A helical minibinder against a C-type lysozyme inhibitor domain

The binder covers a patch of beta strands and adjoining loops on a C-type lysozyme inhibitor domain-containing protein from Alphaproteobacteria. The strands present valine and leucine side chains beside a lysine, and the loops add an aspartate on one side and a proline on the other. All structures and outcomes here are computed, with none measured by experiment.

Target sequence: MFTRGLVFLSLALSTPALAATELADQATGAVYVLSDAVDGKVLLTSKADGGTDAYVLSQDTCYATHPIYGVGAWQAVDGGWRVMVQGTQILSFKGPAPLQNPACVPQ

Starting binder: SNLEGDIREIIRESMQELEAALLAILREFLRKLAEAPQNAEAHLEKFIHDLTAETIESIGRATQLIINRVREYLNQ

Here is the predicted structure of the unmutated complex.
């Protein structure tokens, strides 16, 4: 029962959204899918890994929350935006961040 | 106790707490999924987005608490 429940949750998280924006991490080329923003939150989901590699980006908190890595941060940077976890840049993307908050920048 | 035994116990307790938290999160996910709106695809899409985001955030917060507990032990 517990194992089957985890499998269903993983499958639900891995379903790609139709008409979603695809982005490639600048360092690795790994492809992520952005959801539309709903209530100041965006899902950033790995296309390849079946849904366990996903972040929830929050406009108000600058958080990028991951089920395995815990609570990180998204930040606008020159020419792009990035995801930081525990002081380490995990992902970097070209173009505008999917959310807007002047406080969500490197300090 | 010794360092290895202390770390093993912290991890064991944290994994038990994580399992309990994940079961609670799964029960809530299933309960909310059973209340999915019936009439419009846009309502369903928003519902799934919000439920997915809430679920990921709950799991990530539980993970962060475990990380903090291990970090505190290692820094004493």
């Amino acid at each position: 029962m517990f194992t089957r429940g985890l499998v269903f949750l993983s499958l639900a998280l891995s379903t790609p959204a139709l008409a979603a924006t695809e982005l490639a991490d600048q360092a690795t080329g790994a492809v992520y899918v952005l959801s539309d923003a709903v209530d100041g939150k965006v899902l950033l989901t790995s296309k390849a890994d079946g849904g366990t590699d996903a972040y929830v980006l929050s406009q108000d908190t600058c958080y990028a929350t991951h089920p395995i890595y815990g609570v990180g941060a998204w930040q606008a940077v020159d020419g792009g935006w990035r995801v930081m976890v525990q002081g380490t840049q995990i992902l970097s993307f070209k173009g505008p961040a999917p959310l807007q908050n002047p406080a969500c920048v490197p300090q | 106790s010794n360092l290895e035994g202390d770390i093993r116990e912290i991890i064991r307790e944290s994994m038990q707490e994580l399992e309990a938290a994940l079961l609670a999160i799964l029960r809530e996910f299933l309960r909310k999924l059973a209340e999915a709106p019936q009439n419009a695809e846009a309502h369903l899409e928003k519902f799934i987005h919000d439920l997915t985001a809430e679920t990921i955030e709950s799991i990530g917060r539980a993970t962060q608490l475990i990380i903090n507990r291990v970090r505190e032990y290692l820094n004493q």

The binder's second helix makes most of the contacts, running from target Val38 and Asp39, across Leu43 and Val56, to Pro67, Val71 and Gln86. Each candidate is made from, and compared with, the best design so far.

1. Binder Glu19 to Met leaves predicted binding essentially unchanged. The glutamate, in the first helix, rests against target Phe2, whereas methionine finds no lasting partner. That contact appears to matter little, and the starting design stays.

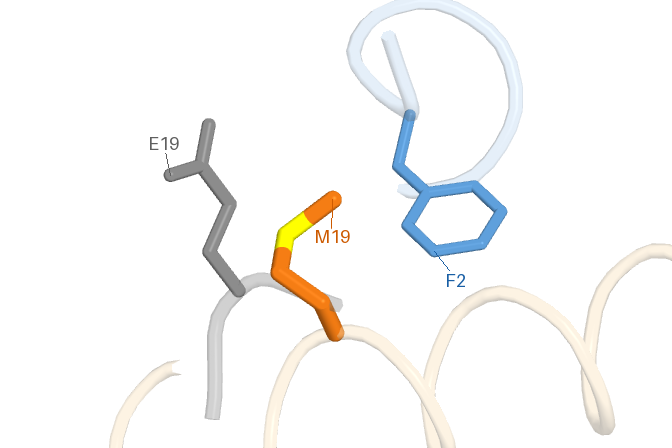
Binder Glu19 to Met near target Phe2, with the old side chain gray, the new one orange and the target blue. Each close-up shows one of several predicted models, with close polar atoms joined by dashes; some don't hold up in repeat predictions, and the text doesn't count them.

2. With binder Ala53 to Met and Glu57 to Phe, predicted affinity is much lower. Both original residues lie against target Val56, and the glutamate forms a salt bridge with target Lys41. The candidate cannot be placed reliably on the target. Two bulky groups may crowd the middle of the interface, though their effects cannot be separated.

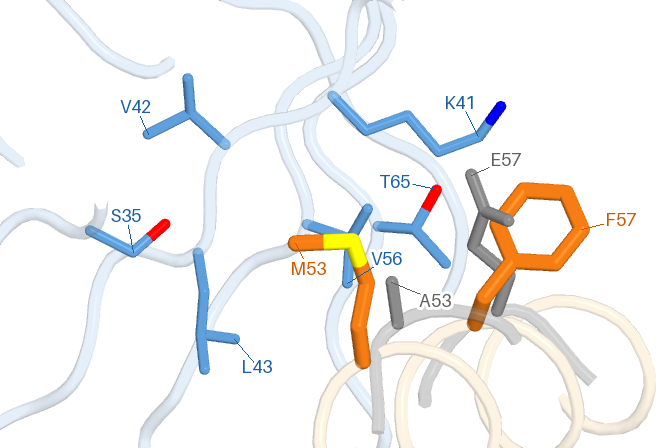
Binder Ala53 to Met and Glu57 to Phe, with target Lys41, Leu43 and Val56.

3. Binder Arg71 to Trp makes little difference to predicted affinity. A hydrogen bond from late in the second helix to target Gln86 disappears, while binder Leu26 gains a contact with target Leu9. The bond seems dispensable, unless the new contact offsets its loss. The substitution is not kept.

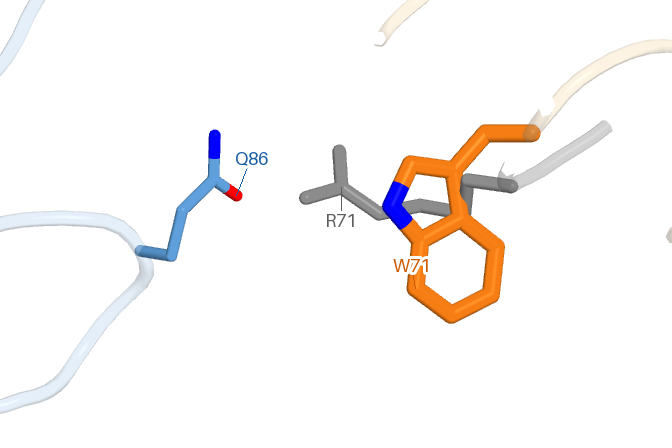
Binder Arg71 to Trp, with target Gln86.

4. Binder Glu45 to Gln and Glu57 to Ala together improve predicted binding. Position 45 has no stable target contact in either form. Ala57 gives up the salt bridge to target Lys41 and only grazes target Val56 and Thr65, and binder Thr52 loses touch with target Leu13. These contacts do not explain the gain. Both substitutions are carried forward.

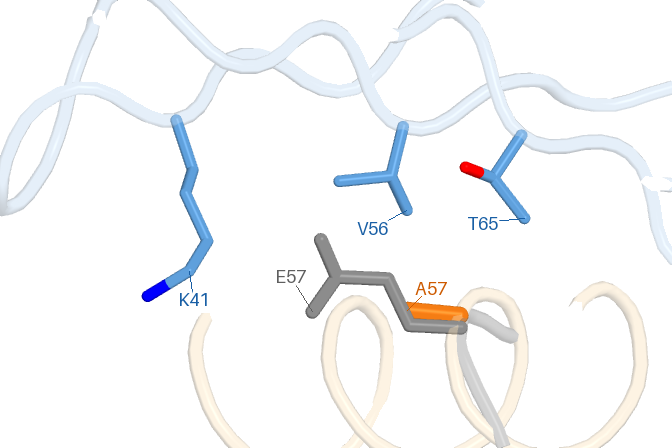
Binder Glu57 to Ala, with target Lys41, Val56 and Thr65.

5. The candidate with binder Ile56 to Val, Ala57 to Arg and Arg71 to Ala is predicted to bind far worse. No dependable bound structure emerges. Valine shortens a side chain that meets target Val56, arginine may bring positive charge near target Lys41, and alanine cannot keep the bond to target Gln86. Any of these could contribute.

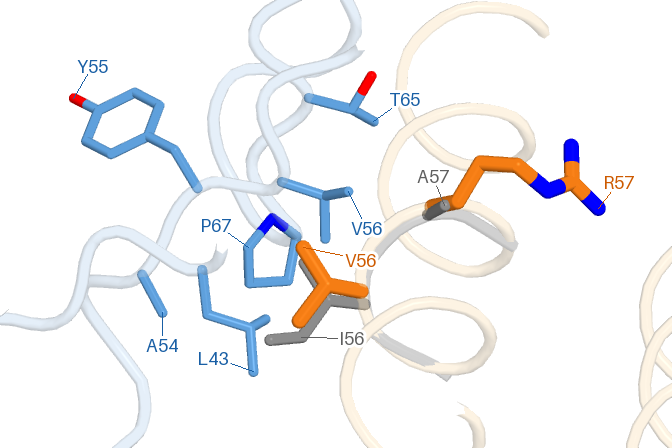
Binder Ile56 to Val and Ala57 to Arg, overlaid on the earlier pose beside target Leu43, Val56 and Thr65.

6. Predicted affinity decreases sharply with binder Ala53 to Lys and Arg71 to Asn. The original residues contact target Val56 and Gln86 respectively, and the candidate's placement is uncertain. Since position 71 tolerates tryptophan, the likelier cause is a long, charged lysine where a methyl group meets a nonpolar surface.

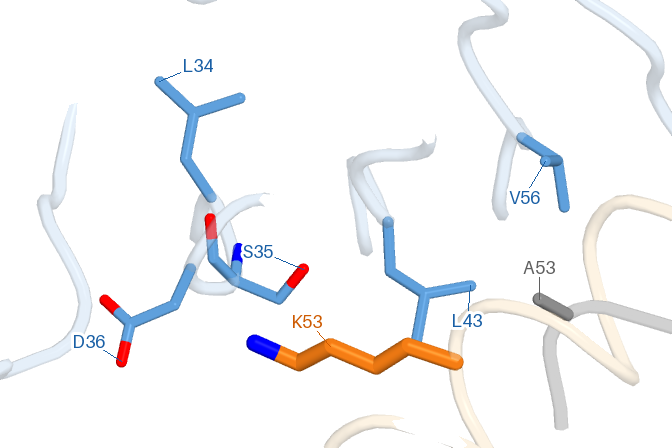
Binder Ala53 to Lys, overlaid on the earlier pose beside target Ser35, Leu43 and Val56.

7. Binder Asp50 to Ser and Ile59 to Asp greatly reduce predicted binding. Serine would remove a negative charge close to target Asp39, which ought to help, but aspartate replaces the hydrophobic side chain lying on target Pro67. The latter is the more plausible culprit, although there is no trustworthy model of the complex to confirm it.

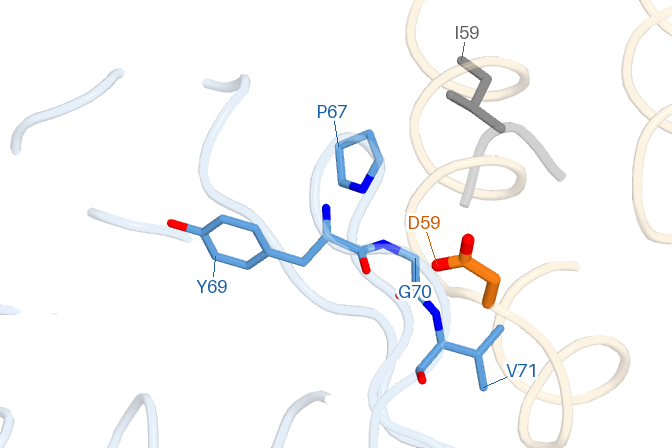
Binder Ile59 to Asp, overlaid on the earlier pose beside target Pro67, Tyr69 and Gly70.

8. Combining binder Ile56 to Val, Gly60 to Ser and Arg71 to Asn gives much lower predicted affinity. The binding position becomes unclear. Gly60 lightly touches target Thr65, His66, Pro67, Gly70 and Val71, so even serine may lack room there. Weaker contact with target Val56 or Gln86 could add to the loss.

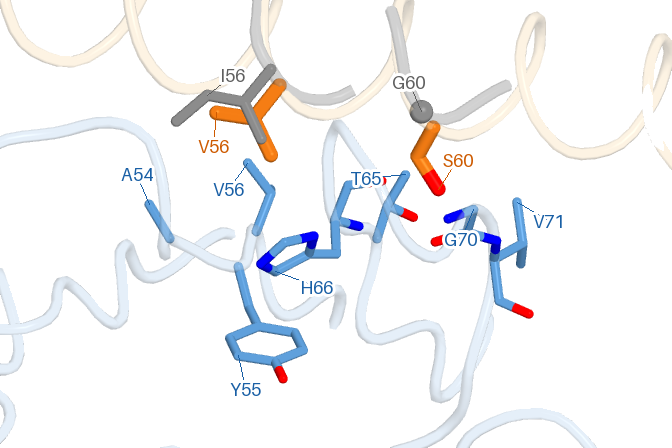
Binder Ile56 to Val and Gly60 to Ser, overlaid on the earlier pose beside target Val56, Thr65 and Gly70.

9. Binder Ile56 to Phe, on its own, strongly reduces predicted binding. The ring settles on target Ala54 in place of target Val56. Binder Ala57 now meets that valine more fully, but binder Thr63 loses target Ile68. Being hydrophobic is apparently not enough here, and the shape of isoleucine seems to fit the strand better.

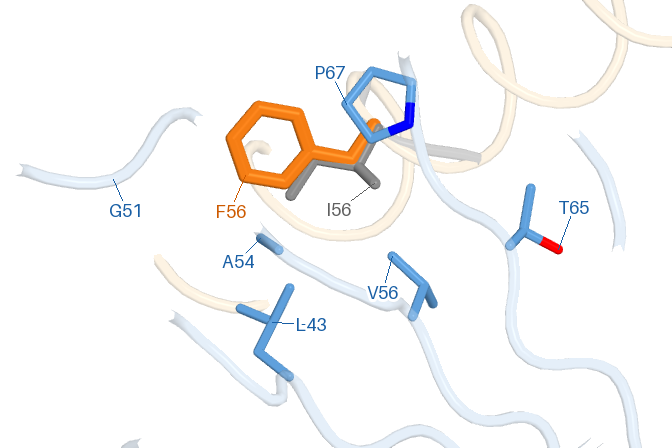
Binder Ile56 to Phe, with target Ala54, Val56 and Pro67.

10. With binder Gln64 to Gly, predicted affinity is far lower. Glutamine lies against target Val71 and hydrogen bonds to its backbone, while glycine merely brushes target Gly70. The substitution probably removes an anchor, and the flexibility of glycine may also loosen the helix.

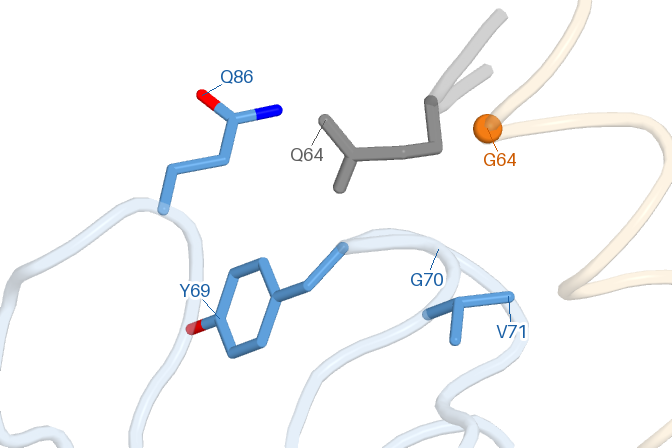
Binder Gln64 to Gly, with target Gly70, Val71 and Gln86.

11. Binder His49 to Phe increases predicted affinity. Histidine hydrogen bonds to target Ser35 and the backbone of Asp36 and Lys41. Phenylalanine forfeits those bonds but still nestles among target Val38, Lys41 and Leu43, suggesting that this site values a nonpolar ring above polar contacts. The gain comes even though binder Thr63 loses its contact with target Ile68. Phe49 joins the best design so far.

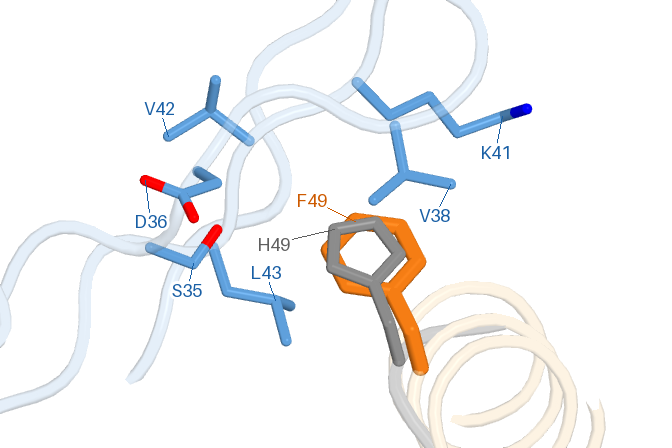
Binder His49 to Phe, with target Ser35, Val38, Lys41 and Leu43.

12. After binder Phe49 to Met, the design is predicted to bind much worse. The ring that sits against target Val38, Lys41 and Leu43 is gone, and no reliable docking remains. Methionine is nonpolar but flexible, so the flat, rigid shape shared by histidine and phenylalanine seems important.

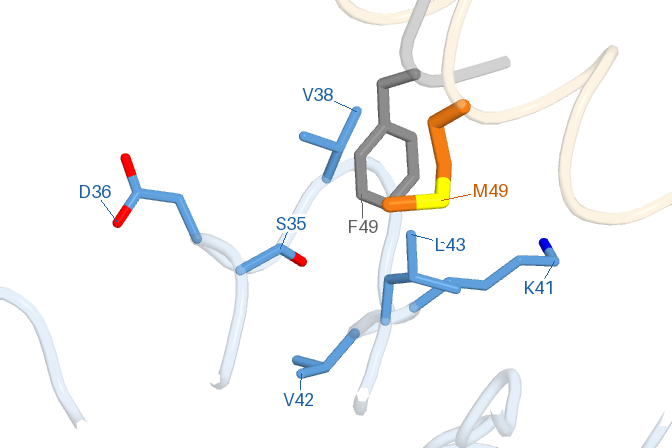
Binder Phe49 to Met, with target Val38, Lys41 and Leu43.

13. Binder Lys46 to Glu, Ala57 to Met and Arg71 to Leu bring a large decrease in predicted affinity. At position 46, a salt bridge with target Asp39 becomes a pairing of like charges. Methionine reaches target Val56, Thr65, His66 and Pro67, and leucine drops the bond to target Gln86. The binder shifts, and its Ala53 and Ile56 leave target Val56, the isoleucine moving to target Ala54. Repulsion and crowding are both plausible causes.

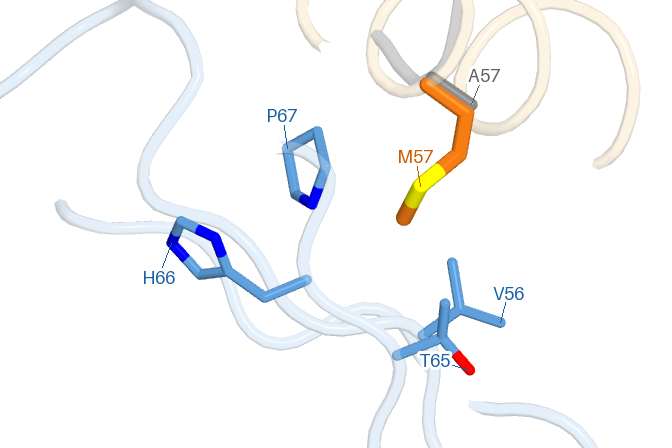
Binder Ala57 to Met beside target Val56, Thr65, His66 and Pro67, with the old binder overlaid on the new pose.

14. With binder Glu13 to Lys, Thr55 to Ile and Ala57 to Glu, predicted binding is improved. Positions 13 and 55 make no lasting target contact before or after. The restored Glu57 lies against target Val56 and Lys41 and regains the salt bridge. This may help, but candidate 4 improves while losing the same bridge, and neither candidate isolates it. All three substitutions are carried forward.

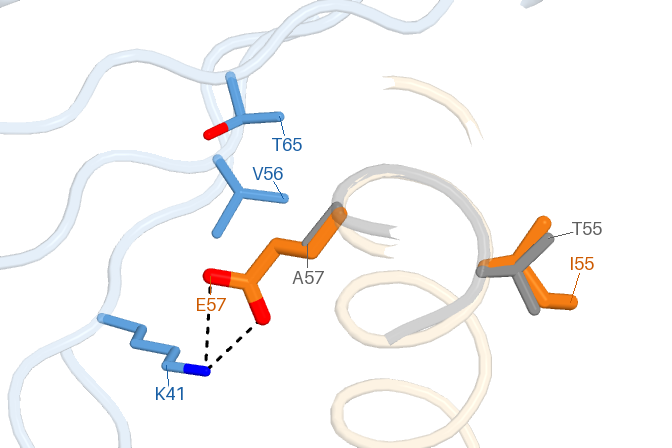
Binder Ala57 to Glu and Thr55 to Ile, with target Lys41, Val56 and Thr65.

15. Binder Ile59 to Leu, Gly60 to Ala and Arg71 to Met lower predicted affinity substantially. Leucine keeps the contact with target Pro67, alanine adds packing and a backbone hydrogen bond there, and methionine loses target Gln86. The binder moves, breaking its Gln64 bond to target Val71, its Thr63 contact with target Gly70 and its Glu57 packing against target Lys41. The added methyl at position 60 may push the helix out of place.

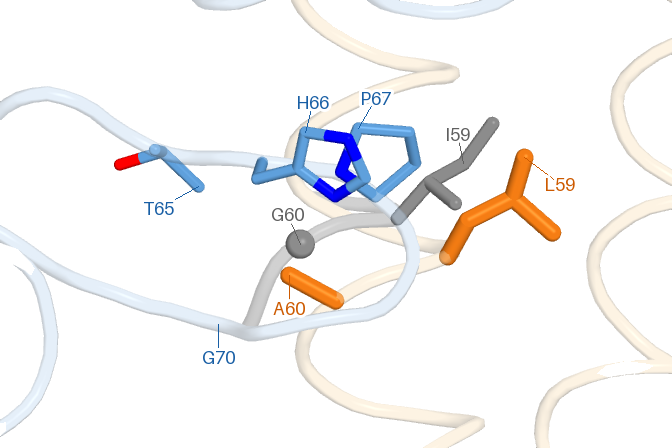
Binder Gly60 to Ala and Ile59 to Leu, with target Thr65, Pro67 and Gly70.

16. Predicted binding is greatly reduced by binder Ile56 to Pro. Proline still touches target Val56 and adds target Pro67, but farther along, binder Gln64 loses a hydrogen bond to target Gln86. Lacking a backbone amide hydrogen, proline probably distorts the binding helix.

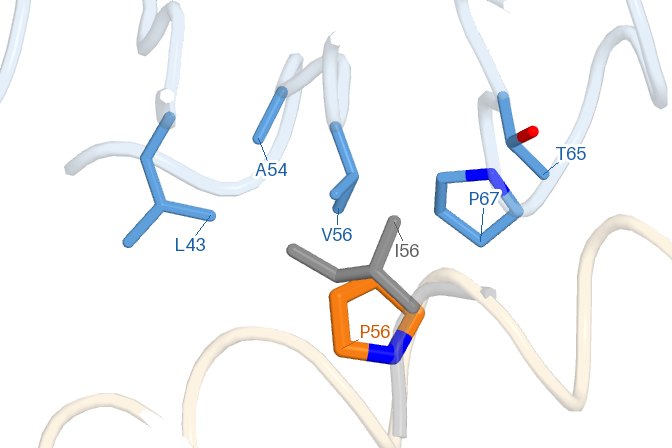
Binder Ile56 to Pro, with target Val56 and Pro67.

17. Binder Glu57 to Tyr and Thr63 to Trp yield a candidate predicted to bind far worse. It has no well-defined position on the target. Tyrosine cannot form the salt bridge with target Lys41, and tryptophan replaces a small threonine that bonds to the backbone of target Pro67 and fits against Ile68 and Gly70. Either ring may be too large for its site.

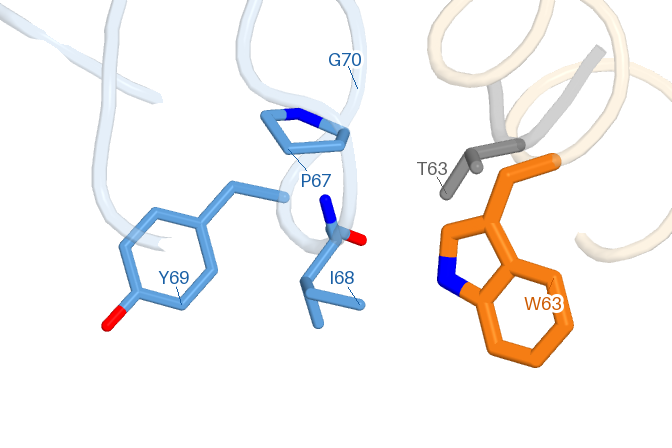
Binder Thr63 to Trp, with target Pro67, Ile68, Tyr69 and Gly70.

Candidate 14 is the best design overall and is predicted to bind far better than the start, with a confidently modelled interface. It carries Glu13 to Lys, Glu45 to Gln, His49 to Phe and Thr55 to Ile, with position 57 back at its original glutamate.

Final binder: SNLEGDIREIIRKSMQELEAALLAILREFLRKLAEAPQNAEAHLQKFIFDLTAEIIESIGRATQLIINRVREYLNQ

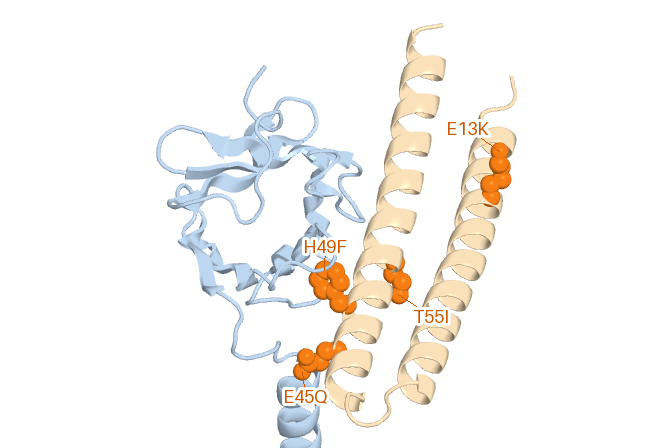
The final complex, with the target pale blue, the binder pale orange and side chains that differ from the start as orange spheres.

Against this target, the predictions favor an unbroken helix anchored near both ends of the patch. Single substitutions give the clearest support: phenylalanine at binder position 49 against target Val38, Lys41, Val42 and Leu43, isoleucine at 56 against target Val56, and glutamine at 64 bonding to target Gln86 and the backbone of Val71.

Combined substitutions suggest, less firmly, keeping binder Ala53 and Gly60 small, Ile59 hydrophobic, Thr63 compact and able to bond to the target loop, and Lys46 positive opposite target Asp39. Binder position 57 accommodates glutamate or alanine, while Glu19 and Arg71 appear to contribute little. The predictions disfavor methionine at binder position 49, phenylalanine or proline at 56 and glycine at 64, along with every combination tried that enlarges 53, 60 or 63 or puts an aromatic residue, methionine or arginine at 57.